# A minibinder against a Streptococcus suis TIM barrel protein

The surface that the binder covered comprised the target's N-terminal strand, the arginine-bearing loop after it, and one face of a neighbouring helix. The target was a TIM barrel protein from Streptococcus suis, possibly just one domain of it, and the binder had 90 residues. All structures, and every verdict on binding, came from computation rather than measurement.

Target sequence: TICFSGHRRYPLGSNDPALEAKSLETMKQCIELAQDLGVRVIQLAGYDVYYEEKSPETRERFIKNLRQACDWAEQAQVMLAIEIMDDPFINSIEKYLAVEKEIVS

Starting binder: SIRRFIRNNPPLQAIRQGNRAIYIYRVQTRRGFPFILVPIVDENREDDVDIVILLFDPDDPDDIDDGLRDNRDYYDGVDEDELRDAILAA

Modelled complex:
Amino acid sequence: TICFSGHRRYPLGSNDPALEAKSLETMKQCIELAQDLGVRVIQLAGYDVYYEEKSPETRERFIKNLRQACDWAEQAQVMLAIEIMDDPFINSIEKYLAVEKEIVS
Amino acid sequence: SIRRFIRNNPPLQAIRQGNRAIYIYRVQTRRGFPFILVPIVDENREDDVDIVILLFDPDDPDDIDDGLRDNRDYYDGVDEDELRDAILAA
């Protein structure tokens, strides 16, 4: 299992388009590396943002970008596992399932 | 597989604690995107199922600090300053 760091500084939900773009590129590269190494699972931190103010927009942005990452992971036969954090975005099983439902399909 | 990678590629450094070995690699993706790859291997196990791999951005020391903080349970008992210095030197 790869534990992908950087979610605090380059969160998928970032309000800064440059940080959002960096987050997506790093995620894409991480997925390709996992495929190349034969690693089947990447663990992600469950923050929409960490150092930025949370909002409905950061949640929606995280979900949009995670859908893209899930598409890349599916093509590479890699699983993305979101860690439940002590963070208002996902700090319970119920919040995790709500996010997962919005990503699936 | 990650064990085959470790077998075939000498690490930049290896830190040993009891039955664990922590290896430090600098790698690039096929497109040249660099990562620091830190497999944590239990030497009493022979399969890949329990291998945790920490991944860091070599160009961002703050990412290294954040990643070490977030994953402390995987290297518990290892000198964090020694590990951090080894990752920064990669």

Each mutant was built on and compared with the reference, the best design up to that point. Substitutions are always the binder's, and three-letter residue names are the target's unless marked otherwise.

## The paired strands and the arginine loop

The first mutant changed valine 52 to threonine and aspartate 66 to glutamate. The valine had grazed Thr1 and Cys3, while the aspartate, on helix 2, lay against Arg8 and formed a salt bridge with Arg9. The binder was expected to bind about as tightly. Threonine stayed marginal, and glutamate exchanged the salt bridge for packing and a hydrogen bond to Tyr51, apparently an even trade.

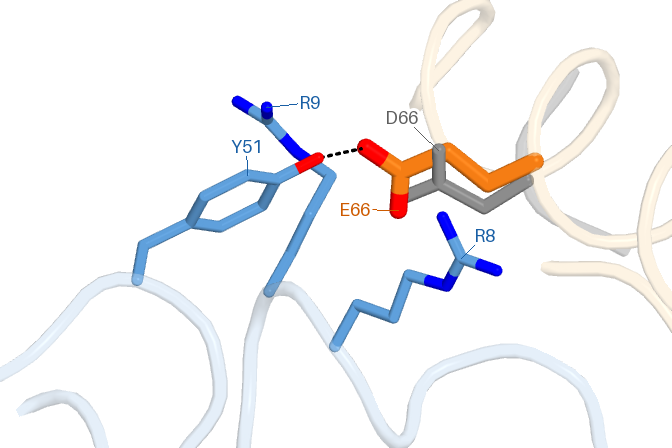
Aspartate 66 to glutamate, with the old side chain gray, the new one orange, and target residues Arg8, Arg9 and Tyr51 blue. Here and below, any dashes link polar atoms that lie close in one sampled model; the discussion ignores those that don't recur across predictions.

Next, on strand 4, came isoleucine 53 to valine and phenylalanine 56 to serine. The isoleucine had paired its backbone with Thr1 and Cys3 and rested on Ile2; the phenylalanine only brushed Ser5. Predicted binding stayed put. Valine lost the pairing, but serine met Phe4 and hydrogen-bonded to the Ser5 backbone, perhaps compensating.

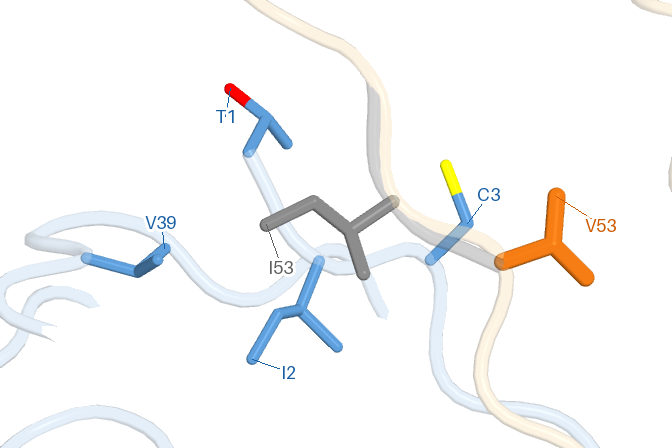
Isoleucine 53 to valine, with Thr1, Ile2, Cys3 and Val39.

Phenylalanine 5 to glutamine, phenylalanine 56 to tyrosine and aspartate 70 to glutamate replaced residues that had, respectively, covered Leu37, skimmed Ser5 and paired with Arg8. Modelled binding was preserved. Tyrosine found no stable partner, while glutamine bonded to the backbone of Leu37 and glutamate to that of Gly6 and His7, plausibly offsetting the lost contacts.

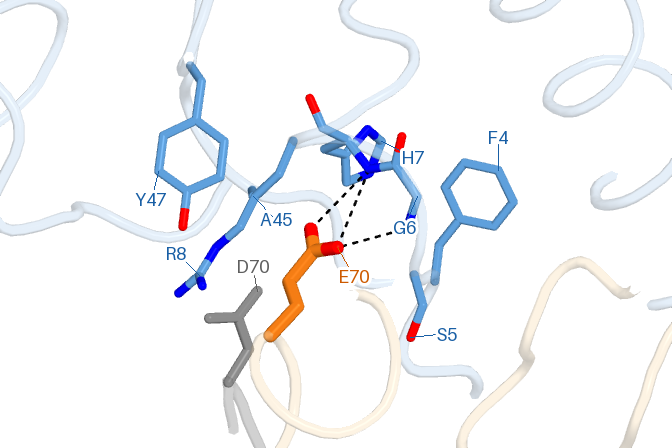
Aspartate 70 to glutamate, with Ser5, Gly6, His7 and Arg8.

Phenylalanine 5 to leucine and aspartate 62 to asparagine altered contacts with Leu37 and Arg9. The computed call was flat. Leucine scarcely reached Leu37 and asparagine still lay on Arg9, suggesting that neither the ring nor the charge was essential.

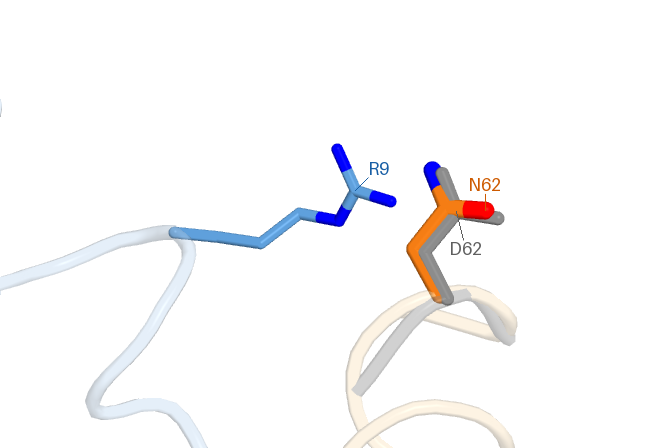
Aspartate 62 to asparagine, with Arg9.

Isoleucine 53 to tyrosine and aspartate 66 to tyrosine placed rings at the Ile2 contact and the Arg9 salt bridge. The prediction showed no real difference. Tyrosine 53 kept the strand pairing and reached Val39, while tyrosine 66 retained only Arg8. Added packing may have balanced the lost charge pairing.

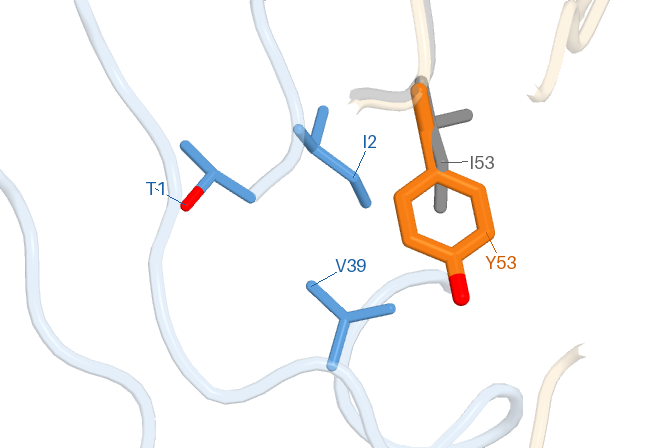
Isoleucine 53 to tyrosine, with Thr1, Ile2 and Val39.

## The face of the target helix

Arginine 30 to histidine and tyrosine 74 to valine replaced a salt-bridge partner of Asp36 and a ring lying on Cys3. Predicted affinity was level. Histidine hydrogen-bonded to Asp36, a likely stand-in for the bridge, and valine made no lasting contact.

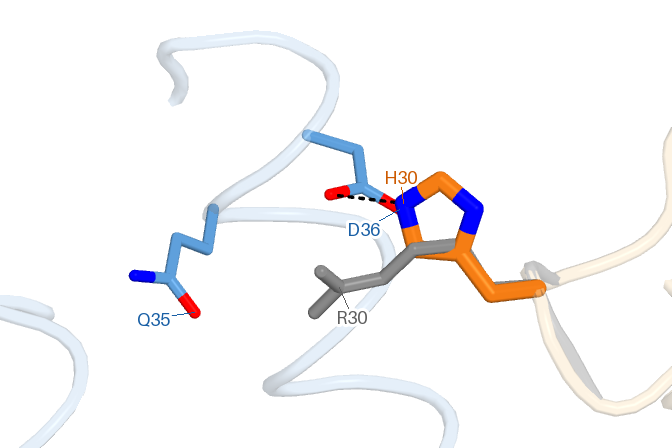
Arginine 30 to histidine, with Gln35 and Asp36.

Phenylalanine 33 to methionine came with aspartate 63 to glutamate. The ring, on strand 3, had spanned Glu25, Thr26 and Gln29, and the aspartate hydrogen-bonded to Ser5 and Gly6. This binder was expected to hold about as tightly. Methionine covered the same patch and added a backbone hydrogen bond to Gln29, while glutamate shifted toward Arg9. The patch evidently did not require an aromatic ring.

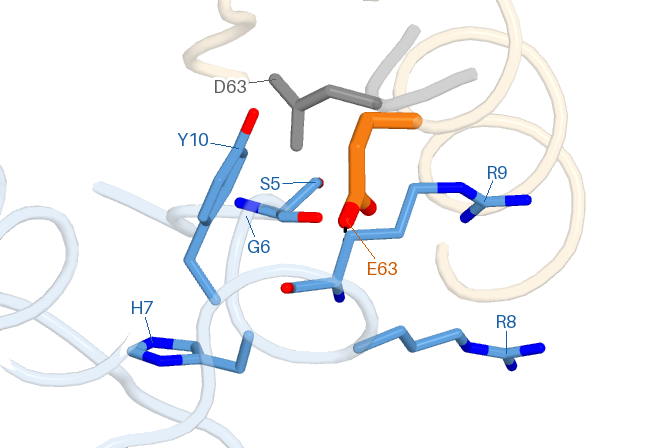
Aspartate 63 to glutamate, with Ser5, Gly6 and Arg9.

Another mutant combined threonine 29 to leucine, phenylalanine 33 to valine and arginine 69 to glutamine. The first two residues had shared Gln29, and the arginine sat close to the like-charged Arg8. Computed binding barely moved. Valine kept only Gln29, but leucine spread onto Glu32 and Leu33, and glutamine hydrogen-bonded to Arg8. These gains may have offset the smaller side chain and the binder's lost bridge to Asp36.

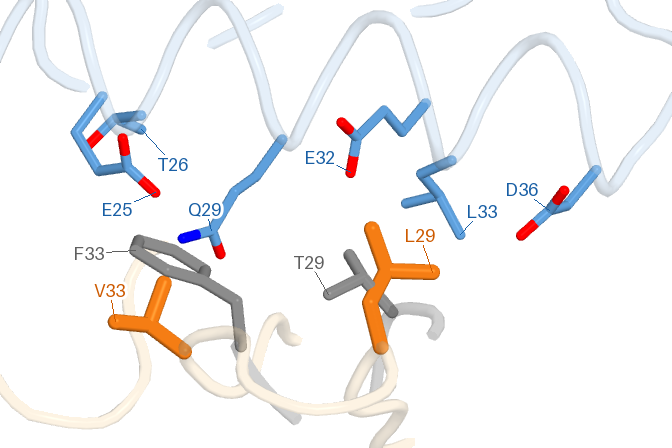
Threonine 29 to leucine and phenylalanine 33 to valine, with Glu25, Thr26, Gln29, Glu32 and Leu33.

Phenylalanine 33 to leucine revisited the patch from Glu25 to Gln29, alongside aspartate 65 to valine, which had no steady partner. Predicted binding was maintained. Leucine still covered Thr26 and Gln29, apparently enough, and valine stayed out of the interface.

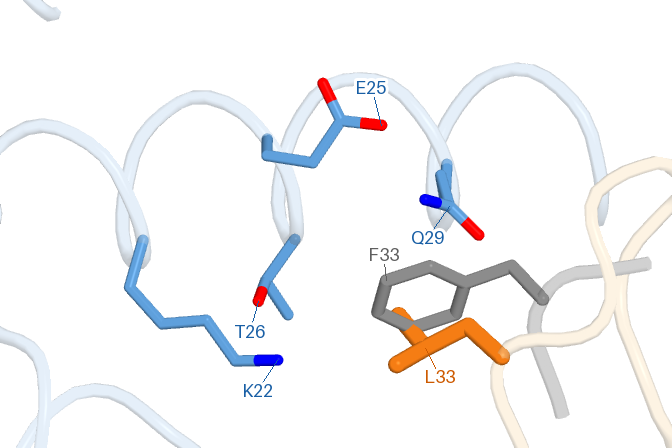
Phenylalanine 33 to leucine, with Glu25, Thr26 and Gln29.

Serine 1 to alanine, threonine 29 to serine and leucine 54 to isoleucine changed residues that had grazed Leu37, hydrogen-bonded to Gln29 and rested on Cys3, respectively. Here the computed call was down. Alanine remained peripheral and serine kept its bond, while isoleucine drew back from Cys3. Other mutants had lost that contact harmlessly, so the contacts did not explain the drop, and the starting design remained the reference.

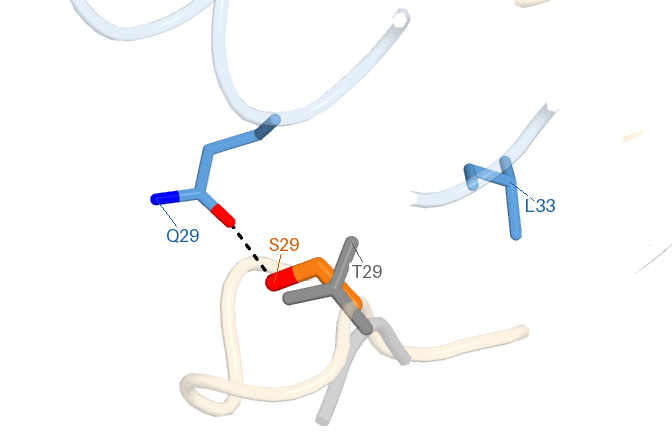
Threonine 29 to serine, with Gln29 and Leu33.

## The loops flanking the binder's fourth strand

Aspartate 57 to methionine and tyrosine 74 to glutamine removed a salt bridge to Lys22 and the ring on Cys3. The prediction was better, and this mutant became the reference. Methionine settled against Tyr10 and Thr26, while glutamine had no regular partner. Nonpolar packing may have been worth more than an exposed ion pair, although the two substitutions were not separated.

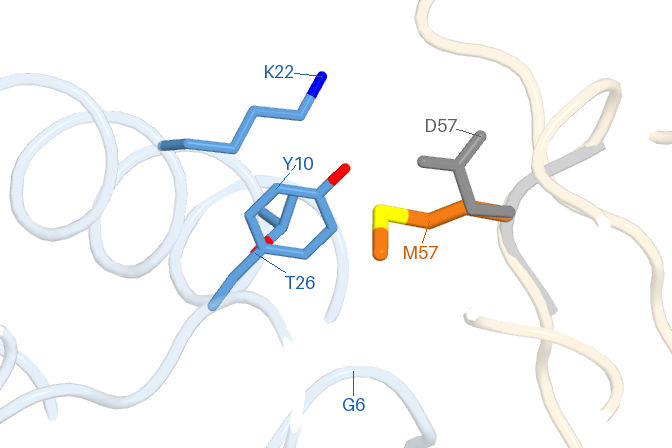
Aspartate 57 to methionine, with Tyr10, Lys22 and Thr26.

Aspartate 50 to glutamate and isoleucine 51 to proline followed. The aspartate had no settled contact, and the isoleucine's backbone bonded to Thr1. Predicted affinity rose, and both substitutions were carried forward. The longer glutamate reached Val39 and the Thr1 backbone, while proline kept the existing bond. Extra reach, a stiffer loop, or both could have secured this end of the strand pairing.

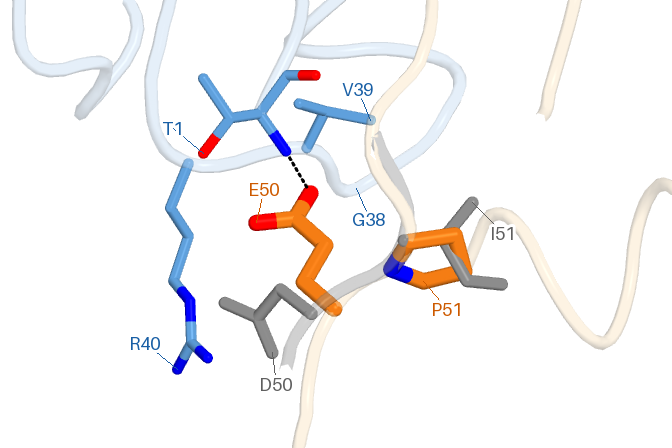
Aspartate 50 to glutamate and isoleucine 51 to proline, with Thr1 and Val39.

Phenylalanine 33 to methionine, on the helix patch, returned with aspartate 66 to glutamate. That aspartate now bridged both Arg8 and Arg9 and bonded to Tyr51. The binder was expected to bind much as before. Methionine again added its backbone bond to Gln29, while glutamate merely lay against Arg8, so either the effects cancelled or both were small.

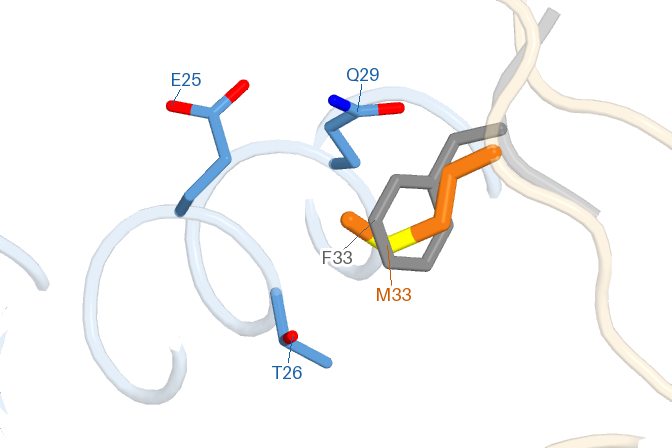
Phenylalanine 33 to methionine, with Glu25, Thr26 and Gln29.

Isoleucine 53 to alanine and methionine 57 to aspartate replaced side chains resting on Ile2 and on Tyr10 and Thr26, respectively. Modelled binding held steady. Alanine kept the backbone pairing, and aspartate recovered the Lys22 bridge. This cautioned against crediting methionine 57 alone for the earlier gain.

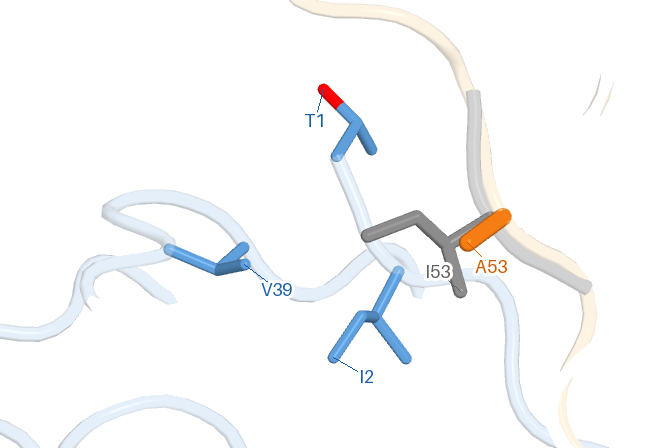
Isoleucine 53 to alanine, with Thr1, Ile2 and Val39.

Arginine 30 to methionine, glutamate 50 to arginine and leucine 54 to methionine altered the contacts with Asp36, with Thr1 and Val39, and with Cys3, respectively. Predicted binding was diminished, and the reference stood. All the new side chains made only glancing contact. Losing polar anchors at both positions 30 and 50 was a plausible cause, but no single substitution could be blamed.

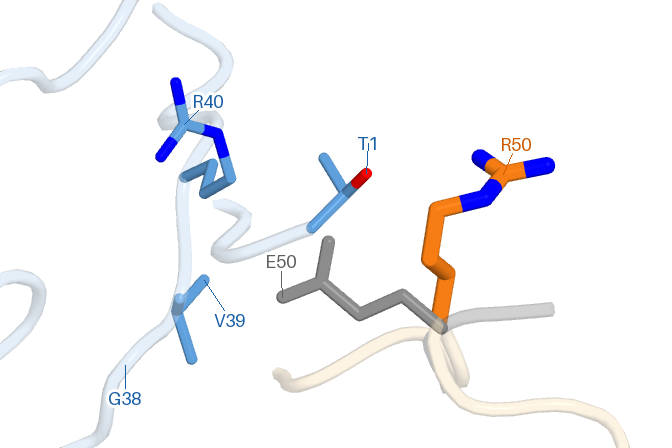
Glutamate 50 to arginine, with Thr1, Val39 and Arg40.

## The binder's second helix and its sheet

Phenylalanine 33 to asparagine, aspartate 66 to isoleucine and glycine 67 to tyrosine came together. The ring had covered the helix patch, the aspartate held Arg8, Arg9 and Tyr51, and the glycine barely met Ser5. The computed call was down, leaving the reference unchanged. Asparagine kept only Gln29, isoleucine only Arg8, and tyrosine pressed onto Cys3, Phe4 and Ser5. The binder's Phe35 also left Cys30 and Leu33. Similar losses at 33 and 66 had been tolerated before, so the added bulk may have disturbed the central packing.

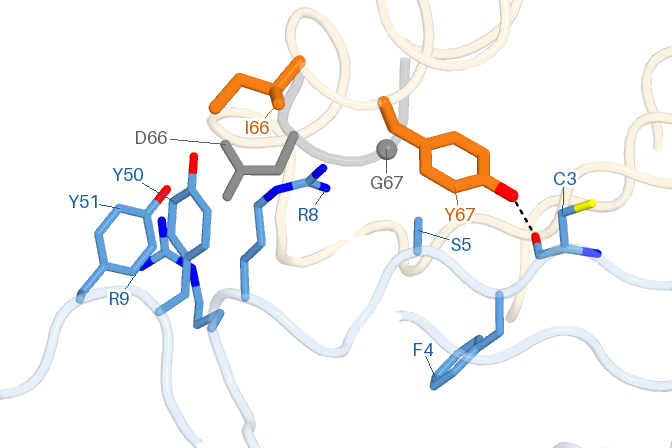
Aspartate 66 to isoleucine and glycine 67 to tyrosine, with Cys3, Phe4, Ser5, Arg8 and Arg9.

Arginine 31 to serine and aspartate 63 to tyrosine replaced a residue that bridged Glu32 near the like-charged Lys28, and another that bonded to Ser5. No difference was predicted. Serine hydrogen-bonded to Glu32, and tyrosine lay across Ser5, Gly6 and Tyr10, perhaps making up for the binder's Leu55 losing its backbone bond to Cys3.

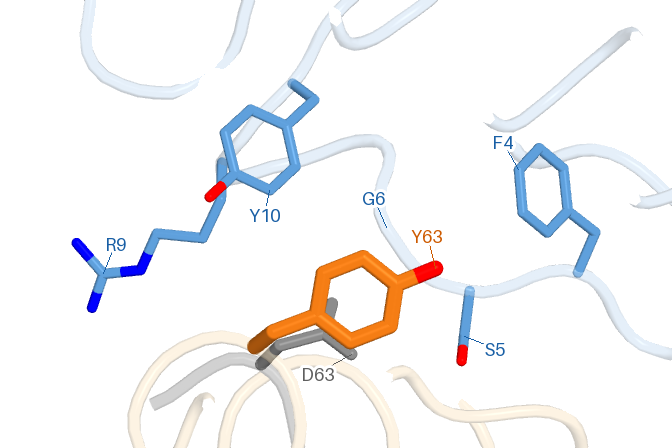
Aspartate 63 to tyrosine, with Ser5, Gly6 and Tyr10.

Glutamine 28 to arginine, phenylalanine 33 to methionine and aspartate 63 to glycine changed a residue without steady contacts, the ring on the helix patch and the Ser5 partner. Predicted affinity went up, giving a new reference. Arginine stayed clear of the target, methionine bonded to Gln29 through its backbone, and glycine hardly touched Ser5. The binder's Phe35 gained Phe4, and its Arg31 packed on Gln29 and Glu32. Methionine had appeared in two neutral mutants, so the contacts left the source of the gain unclear.

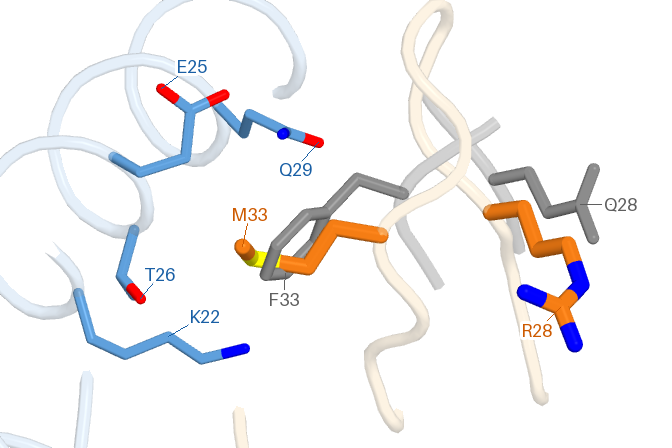
Phenylalanine 33 to methionine and glutamine 28 to arginine, with Glu25, Thr26 and Gln29.

Isoleucine 53 to valine and aspartate 62 to glutamate shortened the side chain on Ile2 and lengthened one that skimmed Tyr51. The binder was expected to bind about equally well, so neither was kept. Valine retained the pairing and packing, and glutamate bonded to Tyr51, possibly balancing the contacts that binder positions 50 and 51 lost.

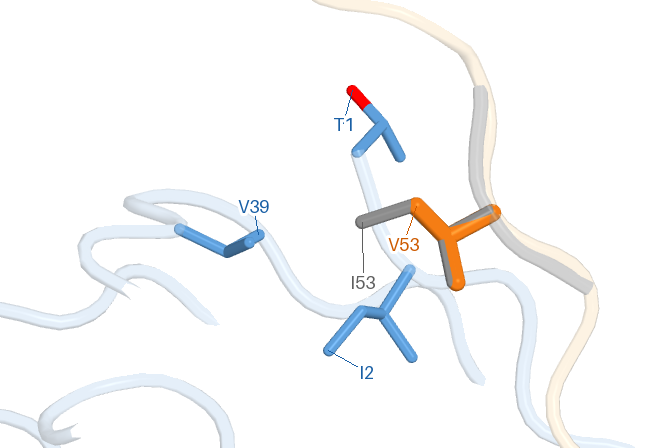
Isoleucine 53 to valine, with Thr1, Ile2 and Val39.

## The whole interface

The best design carried Arg28, Met33, Glu50, Pro51, Met57, Gly63 and Gln74 on the binder. It was predicted to bind far better than the start, with a confidently modelled interface.

Final binder: SIRRFIRNNPPLQAIRQGNRAIYIYRVRTRRGMPFILVPIVDENREDDVEPVILLFMPDDPDGIDDGLRDNRDQYDGVDEDELRDAILAA

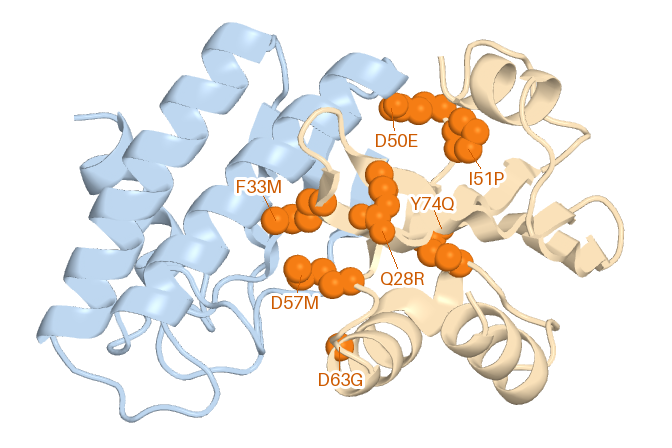
The final complex, with the target pale blue, the binder pale orange, and side chains that differ from the start as orange spheres.

The predictions favored a binder that extended the target's sheet, pairing positions 51, 53 and 55 with Thr1, Cys3 and Ser5. Position 53 accepted anything tried from alanine to tyrosine, as suits a backbone contact. Beside this, the binder's Phe35, Leu37 and Leu55, never substituted, covered the hydrophobic surface of Ile2, Phe4, Cys30, Leu33 and Leu37. Position 33 suited methionine or another nonpolar side chain against Gln29.

Around the rim, the favored designs had hydrogen-bonding residues at binder positions 29 to 31, facing Gln29, Asp36 and Glu32, and glutamate and proline at 50 and 51. Methionine fitted at 57, though aspartate also served. Acidic residues at 66 and 70 complemented Arg8, but individual salt bridges were replaceable.

The changes to avoid were seen only in combinations: replacing the binder's Leu54, pairing arginine at 50 with methionine at 30, and putting a bulky ring at 67 while making 33 polar and 66 nonpolar.